Interviewer: What chemical problem does this site pose for a binder?

Designer: The target, a bacterial SRPBCC family protein, presents helices and loops where greasy side chains lie among charged ones. A nanobody has to cover the nonpolar surface without stranding polar groups. Every structure and binding change here is a computational prediction, not an observation.

Interviewer: The target sequence is: MKKTDSKRVVREYRMVHKARPERIFPLLCPVREYDWIPLWRCELLYTQSGVAELGCVFRTDFGDQWGPETWVVSHYRPGEKIAFVRTGALRTTRYEVILEGDRDDTALTHLTWRQEITGLNPEGDKLVAAPGDEEFQAMMAALNEMLAYYLATGKSLSLAHAADKLREESAG

The starting nanobody is: QVQLQESGGGLVQAGGSLRLSCAASGNTFSSFISGWYRQAPGKEREFVAAILTAETTEYADSVKGRFTISRDNAKNTVYLQMNSLKPEDTAVYYCASGFGRYWGQGTQVTVSS

Here is the predicted structure of the unmutated complex.
Amino acid sequence: MKKTDSKRVVREYRMVHKARPERIFPLLCPVREYDWIPLWRCELLYTQSGVAELGCVFRTDFGDQWGPETWVVSHYRPGEKIAFVRTGALRTTRYEVILEGDRDDTALTHLTWRQEITGLNPEGDKLVAAPGDEEFQAMMAALNEMLAYYLATGKSLSLAHAADKLREESAG
Amino acid sequence: QVQLQESGGGLVQAGGSLRLSCAASGNTFSSFISGWYRQAPGKEREFVAAILTAETTEYADSVKGRFTISRDNAKNTVYLQMNSLKPEDTAVYYCASGFGRYWGQGTQVTVSS
């Protein structure tokens, strides 16, 4: 059995949204993300329910340095937690989203998005070890705005509106 | 830090073509949605085109069929091919990445009638 020197990074982002967990949880789904993430695309390979479920399989390819990746829903507790194993040629990611109702205001929900990313070979290790936290935070901030907009309006935040909103935040 | 630099703007006759480029330095155009926006004098900035992958793109209705966005990850560059240009396409064109968190300084496109 071979000991490895693989690189690993953990990234985390916290969100607060004005909606109950049972409203938010179904949106954390490769089928439902078409409703609130602009340009979301995936290849849905297996689901019996038609949405995310334990053992659901889908594939993404964002045209980035990571290449195509396959996702398996590895944990599924409605209203509380969804987790995925997301893997491709260069890395495997343990990805989870945990929902907790606010202690003082039952209309609020806290989400914790956590990615544990492990390189699978020397090329993957180089990319995992490279700086990437600022890029991760920017991506999560955009998803935060998209989710908030969808929860408030029932519509996907247009790219024009997302750009204007994030530019105001950066300038401010 | 991502820094974006647009190029390829200029003066062109109506019906002509231009190709804009947006080069990124620092971090890559990796998993970000990247795109082009434009702003004409006295108007609000408006969406033109966005790309996630070569097969996953979005265009404003006013440019569909005339403009094509593409990306070359090896060169860390996003392109906007603009054909059949009209005077109403006159604007400063801005490259954006990271869902609008990173912006270039803009490149002027002027279409004369």

With each chain numbered sequentially, how do they meet?

Designer: The binder's CDR2 lies against target loop residues L39, R41 and F62. CDR1 reaches the target's helical E135, CDR3 meets A142 and M146, and framework residues Y37 and F47 cover the target's L159. Each trial is compared with the parent sequence, the best design up to that point.

Interviewer: The first trial makes F32Y/L52F in the binder's CDR1 and CDR2. What happens?

Designer: Predicted binding is weaker. In the parent sequence, F32 rests against the target's E135, and L52 against L39 and F62. The variant adds a hydroxyl and a bulky ring, but it cannot be placed reliably, so neither substitution can be singled out.

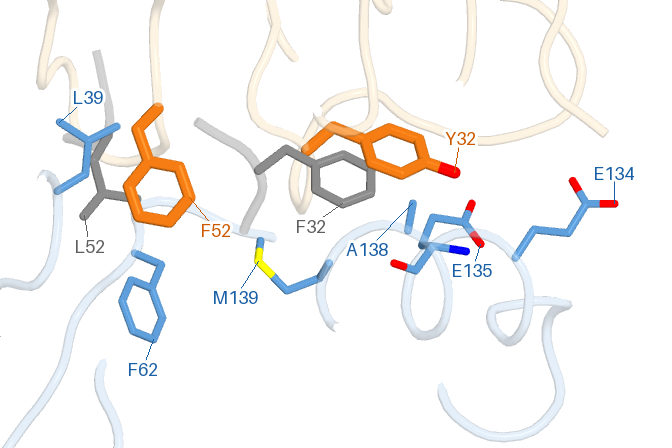
F32Y/L52F near target L39, F62 and E135, with old side chains gray, new ones orange and target residues blue. Throughout, dashed lines are the polar contacts of just the one model drawn; the text follows the consensus of the predictions, so the two can differ.

Interviewer: What about F32K/Y102V, in CDR1 and CDR3?

Designer: It ranks worse. Lysine could in principle pair with the target's E135, and Y102 only grazes E134 and A138. Yet with both rings gone, no dependable binding geometry emerges to show such a pairing.

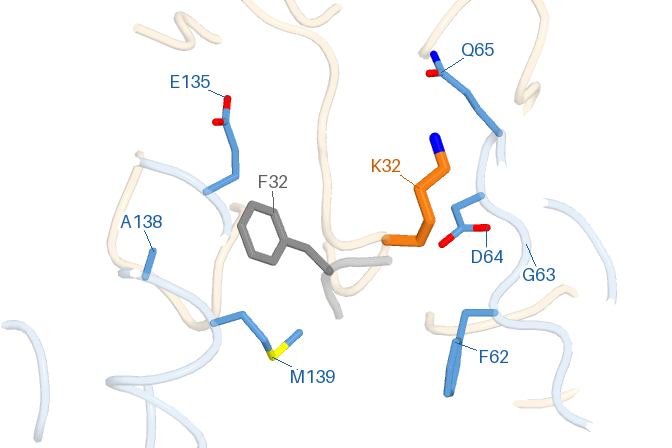
F32K with target F62, E135 and M139.

Interviewer: And Y102D alone?

Designer: Predicted affinity is lower. Aspartate brings a negative charge to a position near the target's E134, so repulsion is plausible, though the pose is too uncertain to confirm it.

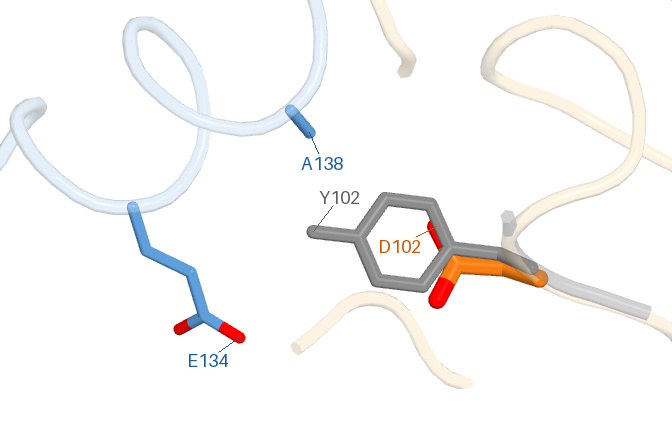
Y102D beside target E134 and A138.

Interviewer: How does L52F fare by itself?

Designer: This is expected to be a weaker binder. Leucine touches the target's L39 and F62, while the phenylalanine variant has no trustworthy pose. I infer that the ring is too large here, however suitable its hydrophobicity looks.

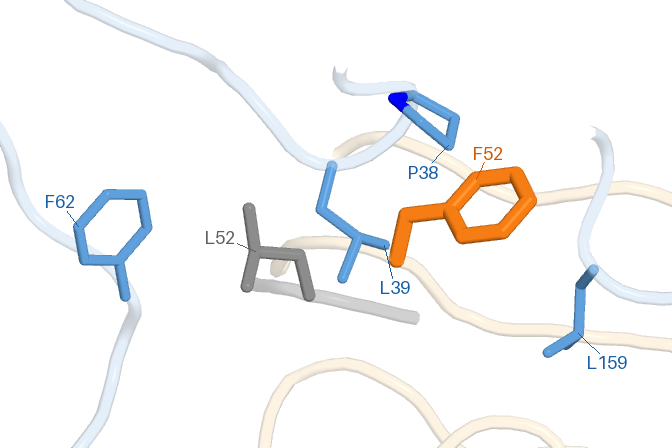
L52F among target P38, L39, F62 and L159.

Interviewer: What does F32Q/F99S do?

Designer: It ranks worse. Polar side chains replace the binder's ring against E135 and its CDR3 ring against A142 and M146. Losing nonpolar coverage may be the cost, but the placement is uncertain and the two effects are inseparable.

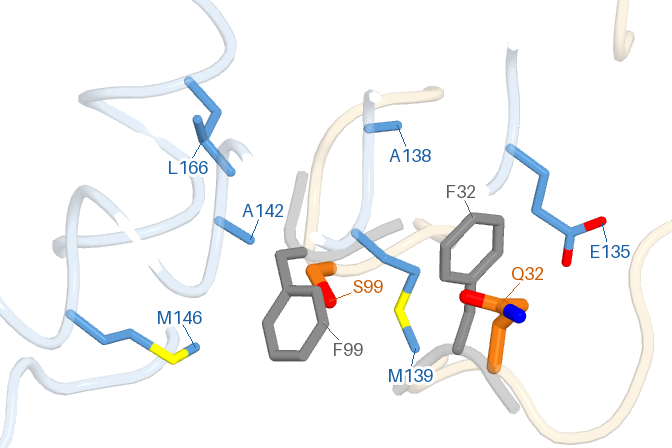
F32Q/F99S laid onto the parent pose, near target E135, A142 and M146.

Interviewer: And L52G/E58K, both in CDR2?

Designer: Predicted binding is weaker. Glycine removes the side chain touching the target's L39 and F62, and lysine reverses a charge that just brushes L39 and L159. There is no reliable complex from which to tell which matters.

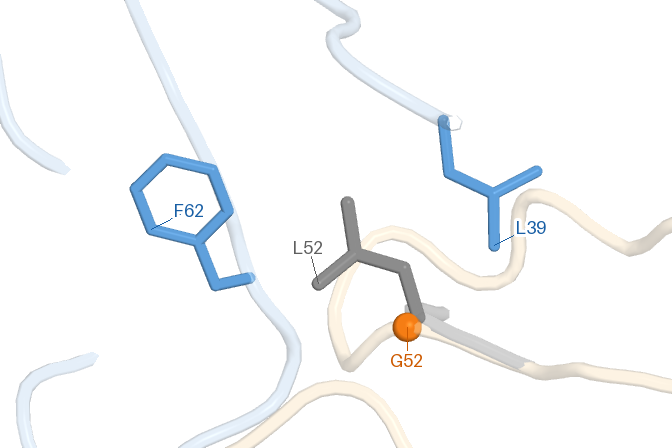
L52G laid onto the parent pose, beside target L39 and F62.

Interviewer: What about L52G alone?

Designer: It ranks far better and becomes the parent sequence. G52 itself hardly reaches the target's L39, but neighboring T53 gains a backbone-to-backbone hydrogen bond with that residue. The binder's F32 picks up F62 and L143, while I33 loses L159. Removing the side chain probably lets CDR2 settle closer to the target loop, which fits the result with phenylalanine. It also implicates E58K in the previous trial.

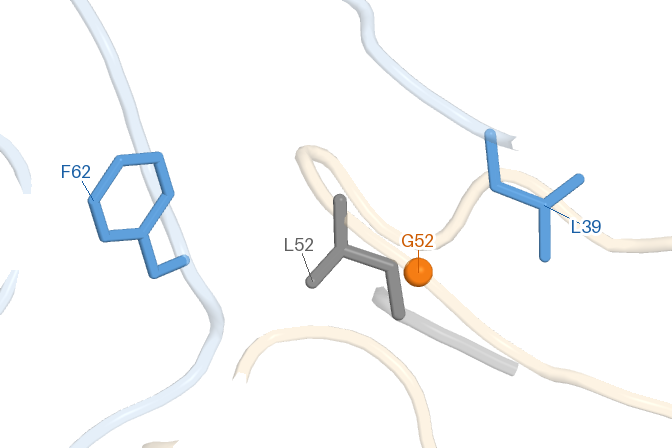
L52G with target L39 and F62.

Interviewer: From that parent sequence, how does T53G/G98E fare, in CDR2 and CDR3?

Designer: Predicted affinity is far lower. G53 keeps the backbone bond to the target's L39, but loses threonine's hydrogen bonds to the L39 and R41 backbone and its contact with F62. E98 puts a charge at the fringe of nonpolar M139 and L166. The binder's F32 also trades L143 for W40, and F99 loses L157. Either substitution could be responsible.

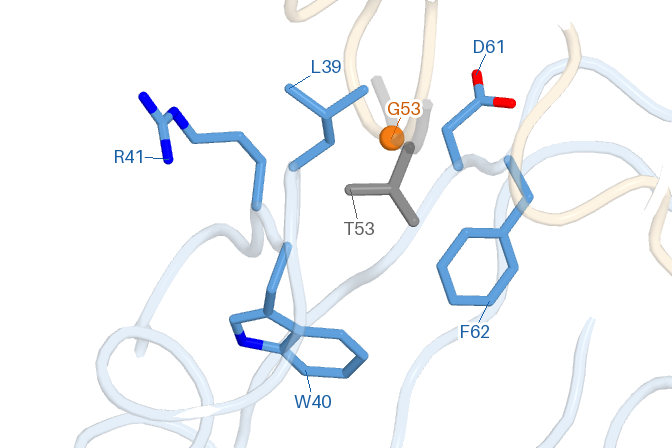
T53G beside target L39, R41 and F62.

Interviewer: What comes of T56S/E58Q in CDR2?

Designer: Predicted binding is stronger, and both are carried forward. T56 simply leans on the target's L39, whereas S56 also hydrogen-bonds to its backbone and reaches R41. Q58 keeps glutamate's contact with L159 without the charge. A better-placed hydroxyl and a neutral neighbor for leucine could both help.

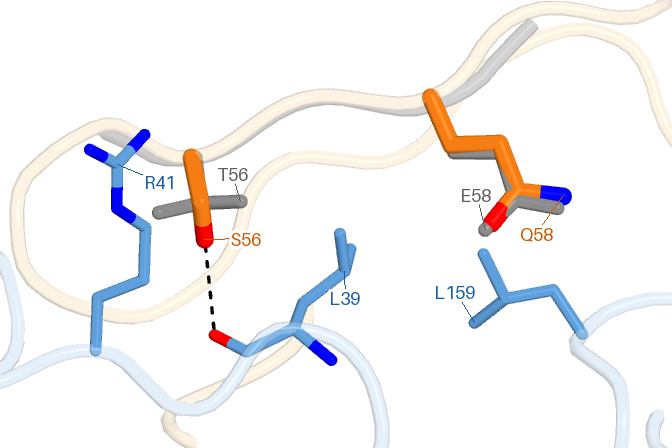
T56S/E58Q with target L39, R41 and L159.

Interviewer: And G100L in CDR3?

Designer: It ranks worse. Glycine has no lasting contact, and leucine reaches the target's A162, A163 and L166, although the binder's Q58 loses L159. The contacts do not readily explain this result, and added hydrophobic surface is evidently no guarantee.

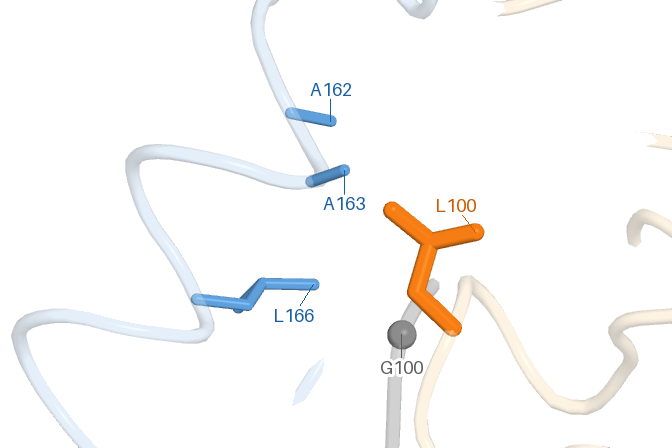
G100L near target A162, A163 and L166.

Interviewer: What does S56R/F99Y do?

Designer: The variant is expected to be a far weaker binder. R56 exchanges serine's hydrogen bond to the target's L39 backbone for one to W40, and puts a positive charge by R41. Y99 keeps P38, A142, M146 and L159 but loses L157, bringing a hydroxyl into nonpolar surroundings. Both are plausible penalties.

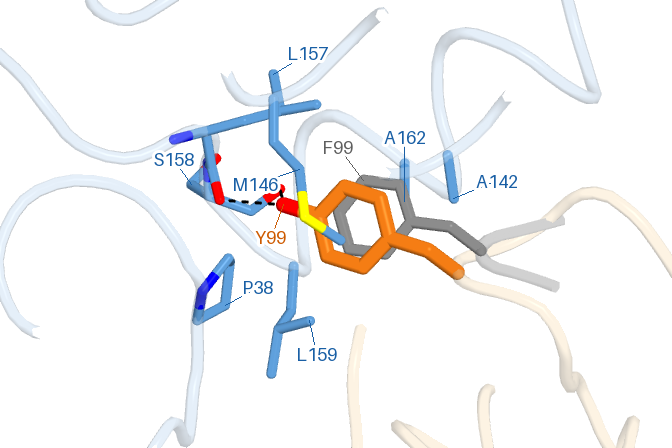
F99Y among target P38, M146, L157 and L159.

Interviewer: And F29L/T53I, in CDR1 and CDR2?

Designer: It ranks far worse, with no credible placement on the target. F29 only skims the target's D64, though it may support its own loop. Isoleucine keeps threonine's branching but lacks the hydroxyl that bonds to the L39 and R41 backbone. I suspect that loss, but the pair cannot prove it.

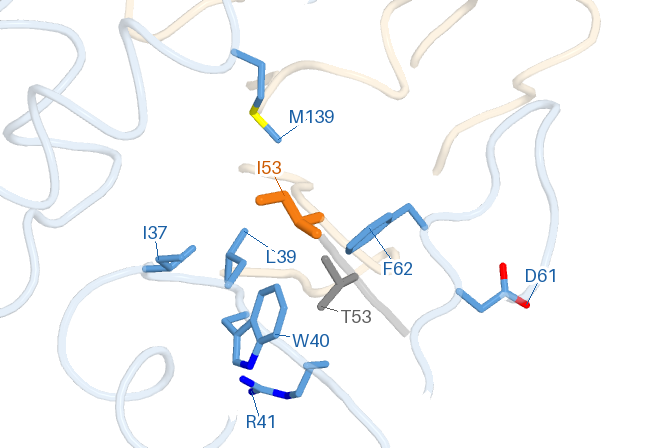
T53I near target L39, W40, R41 and F62.

Interviewer: How about I33L/G98V, in CDR1 and CDR3?

Designer: Predicted affinity is higher, making this the parent sequence. I33 touches the target's P38, and L33 extends to L39 and M146 as well. V98 meets A138 and M139, where glycine has no steady partner. Elsewhere, the binder's T28 gains L127, Y37 gains contact with L159, and S31 bonds to the G63 backbone, while R71 loses its bond to F62. The pair seems to fill nonpolar gaps, with the credit undivided.

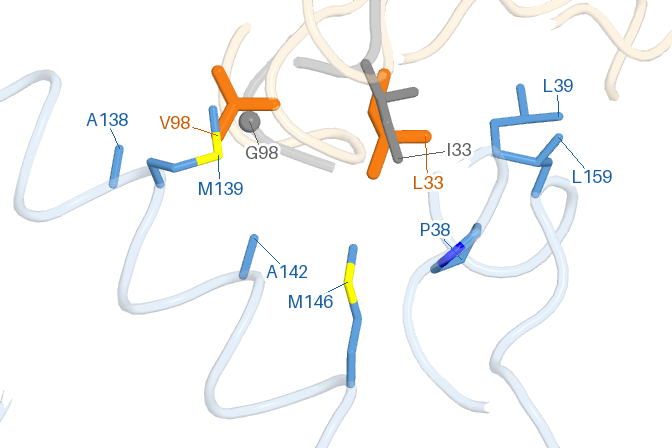
I33L/G98V with target P38, L39, A138, M139 and M146.

Interviewer: What happens with F99G/G100L?

Designer: Predicted binding is about the same, so the parent sequence stays. The ring's contacts with the target's M146, L157, S158, L159 and H161 vanish, and the binder's L33 loses P38 and M146. In exchange, L100 meets L166, R101 bonds to the L166 backbone, and framework R45 forms a salt bridge with D164, albeit near the like charge of R167. Gains and losses appear to cancel.

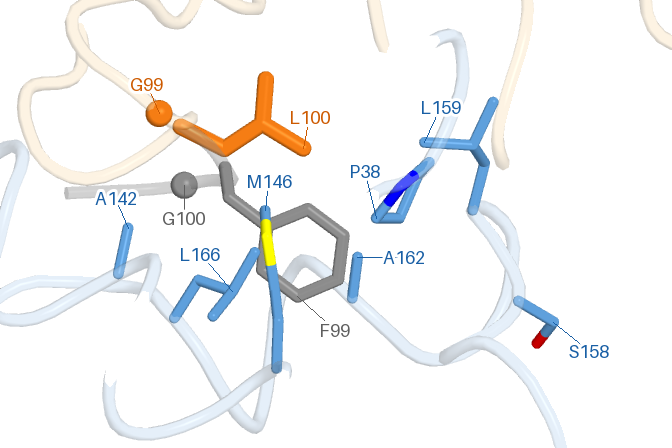
F99G/G100L near target M146, L159 and L166.

Interviewer: And N27Y/T53M, in CDR1 and CDR2?

Designer: Predicted affinity is far lower. Y27 gives up asparagine's contact with the target's A130. M53 still lies against W40, R41 and F62, but threonine's hydrogen bonds disappear, including the one between backbones. The binder's V2, T28 and L33 lose contacts too. Nonpolar bulk seems a poor replacement for those bonds, though position 27 may contribute.

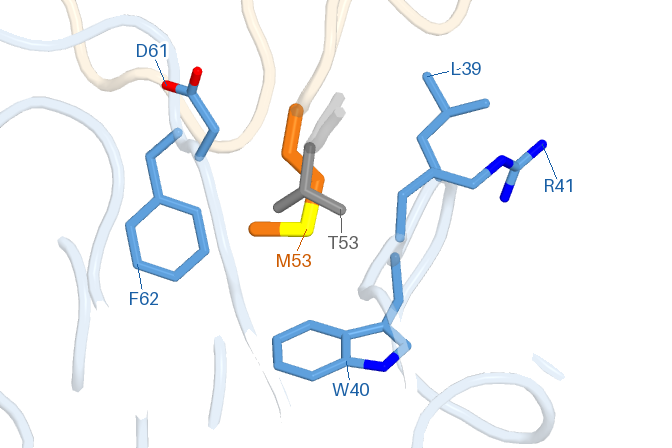
T53M beside target L39, W40, R41 and F62.

Interviewer: What about S56T/Y102H?

Designer: It ranks worse. Restoring threonine at 56 loses the bond to the target's L39 backbone and the R41 contact. H102 swaps tyrosine's contact with A138 for a hydrogen bond to E135. The result fits a preference for serine at 56, without isolating it.

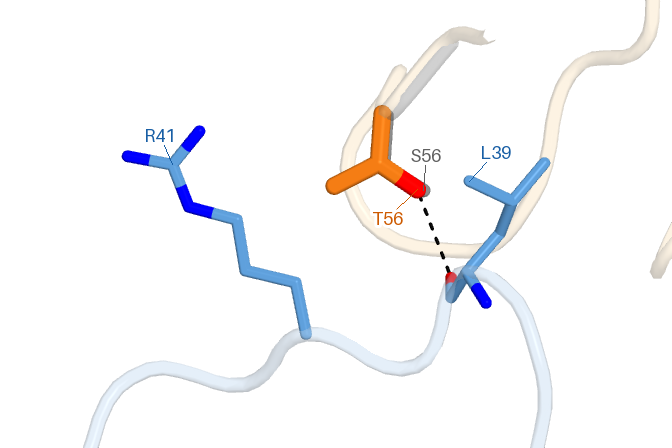
S56T with target L39 and R41.

Interviewer: And F99G alone?

Designer: Predicted binding is weaker. The ring's contacts from the target's M146 to H161 give way to a faint touch on A162. The binder's Y37, R45 and V98 also lose A162, L166 and M139, respectively. This suggests that L100 compensates for the missing ring in F99G/G100L, despite its own poor showing in an earlier parent sequence that retains F99.

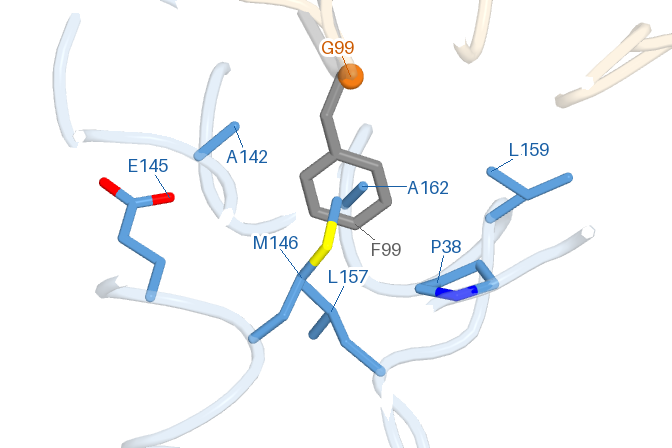
F99G among target P38, M146, L157 and L159.

Interviewer: Which design is best overall?

Designer: The one carrying I33L/L52G/T56S/E58Q/G98V. It ranks far better than the start, and its predicted interface is confident. Its sequence is: QVQLQESGGGLVQAGGSLRLSCAASGNTFSSFLSGWYRQAPGKEREFVAAIGTAESTQYADSVKGRFTISRDNAKNTVYLQMNSLKPEDTAVYYCASVFGRYWGQGTQVTVSS

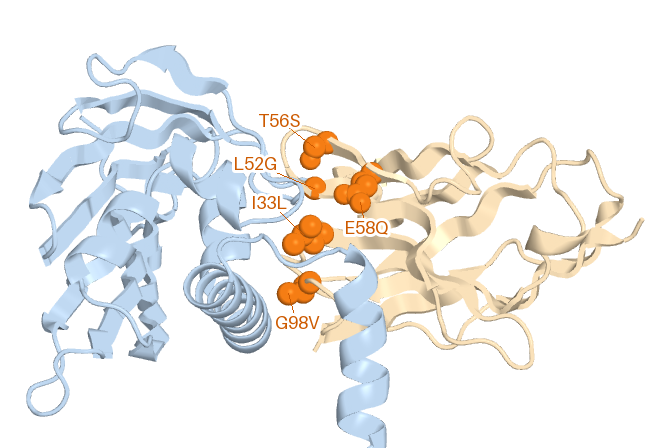
The final complex, with the target pale blue, the binder pale orange and side chains that differ from the start as orange spheres.

Interviewer: So what does this target want from a binder?

Designer: The predictions favor a compact CDR2 that hydrogen-bonds to the backbone of the target's L39 to R41 loop. The clearest gain is glycine at binder position 52. Beside it, they favor the small hydroxyl side chains of T53 and S56, with neutral Q58, although the evidence for these comes from paired substitutions.

Nonpolar side chains carry much of the rest. The binder's F32 sits against I37, F62 and M139, L33 against P38, L39 and M146, V98 against A138 and M139, and F99 against M146, L157 and L159. Framework Y37, F47 and W103 cover the helix from L159 to L166.

The predictions argue against a ring at 52, aspartate at 102, and either removing the ring at 99 or adding leucine at 100 on its own. More tentatively, they disfavor replacing T53, polar replacements for F32, and introducing lysine at 58, arginine at 56 or glutamate at 98.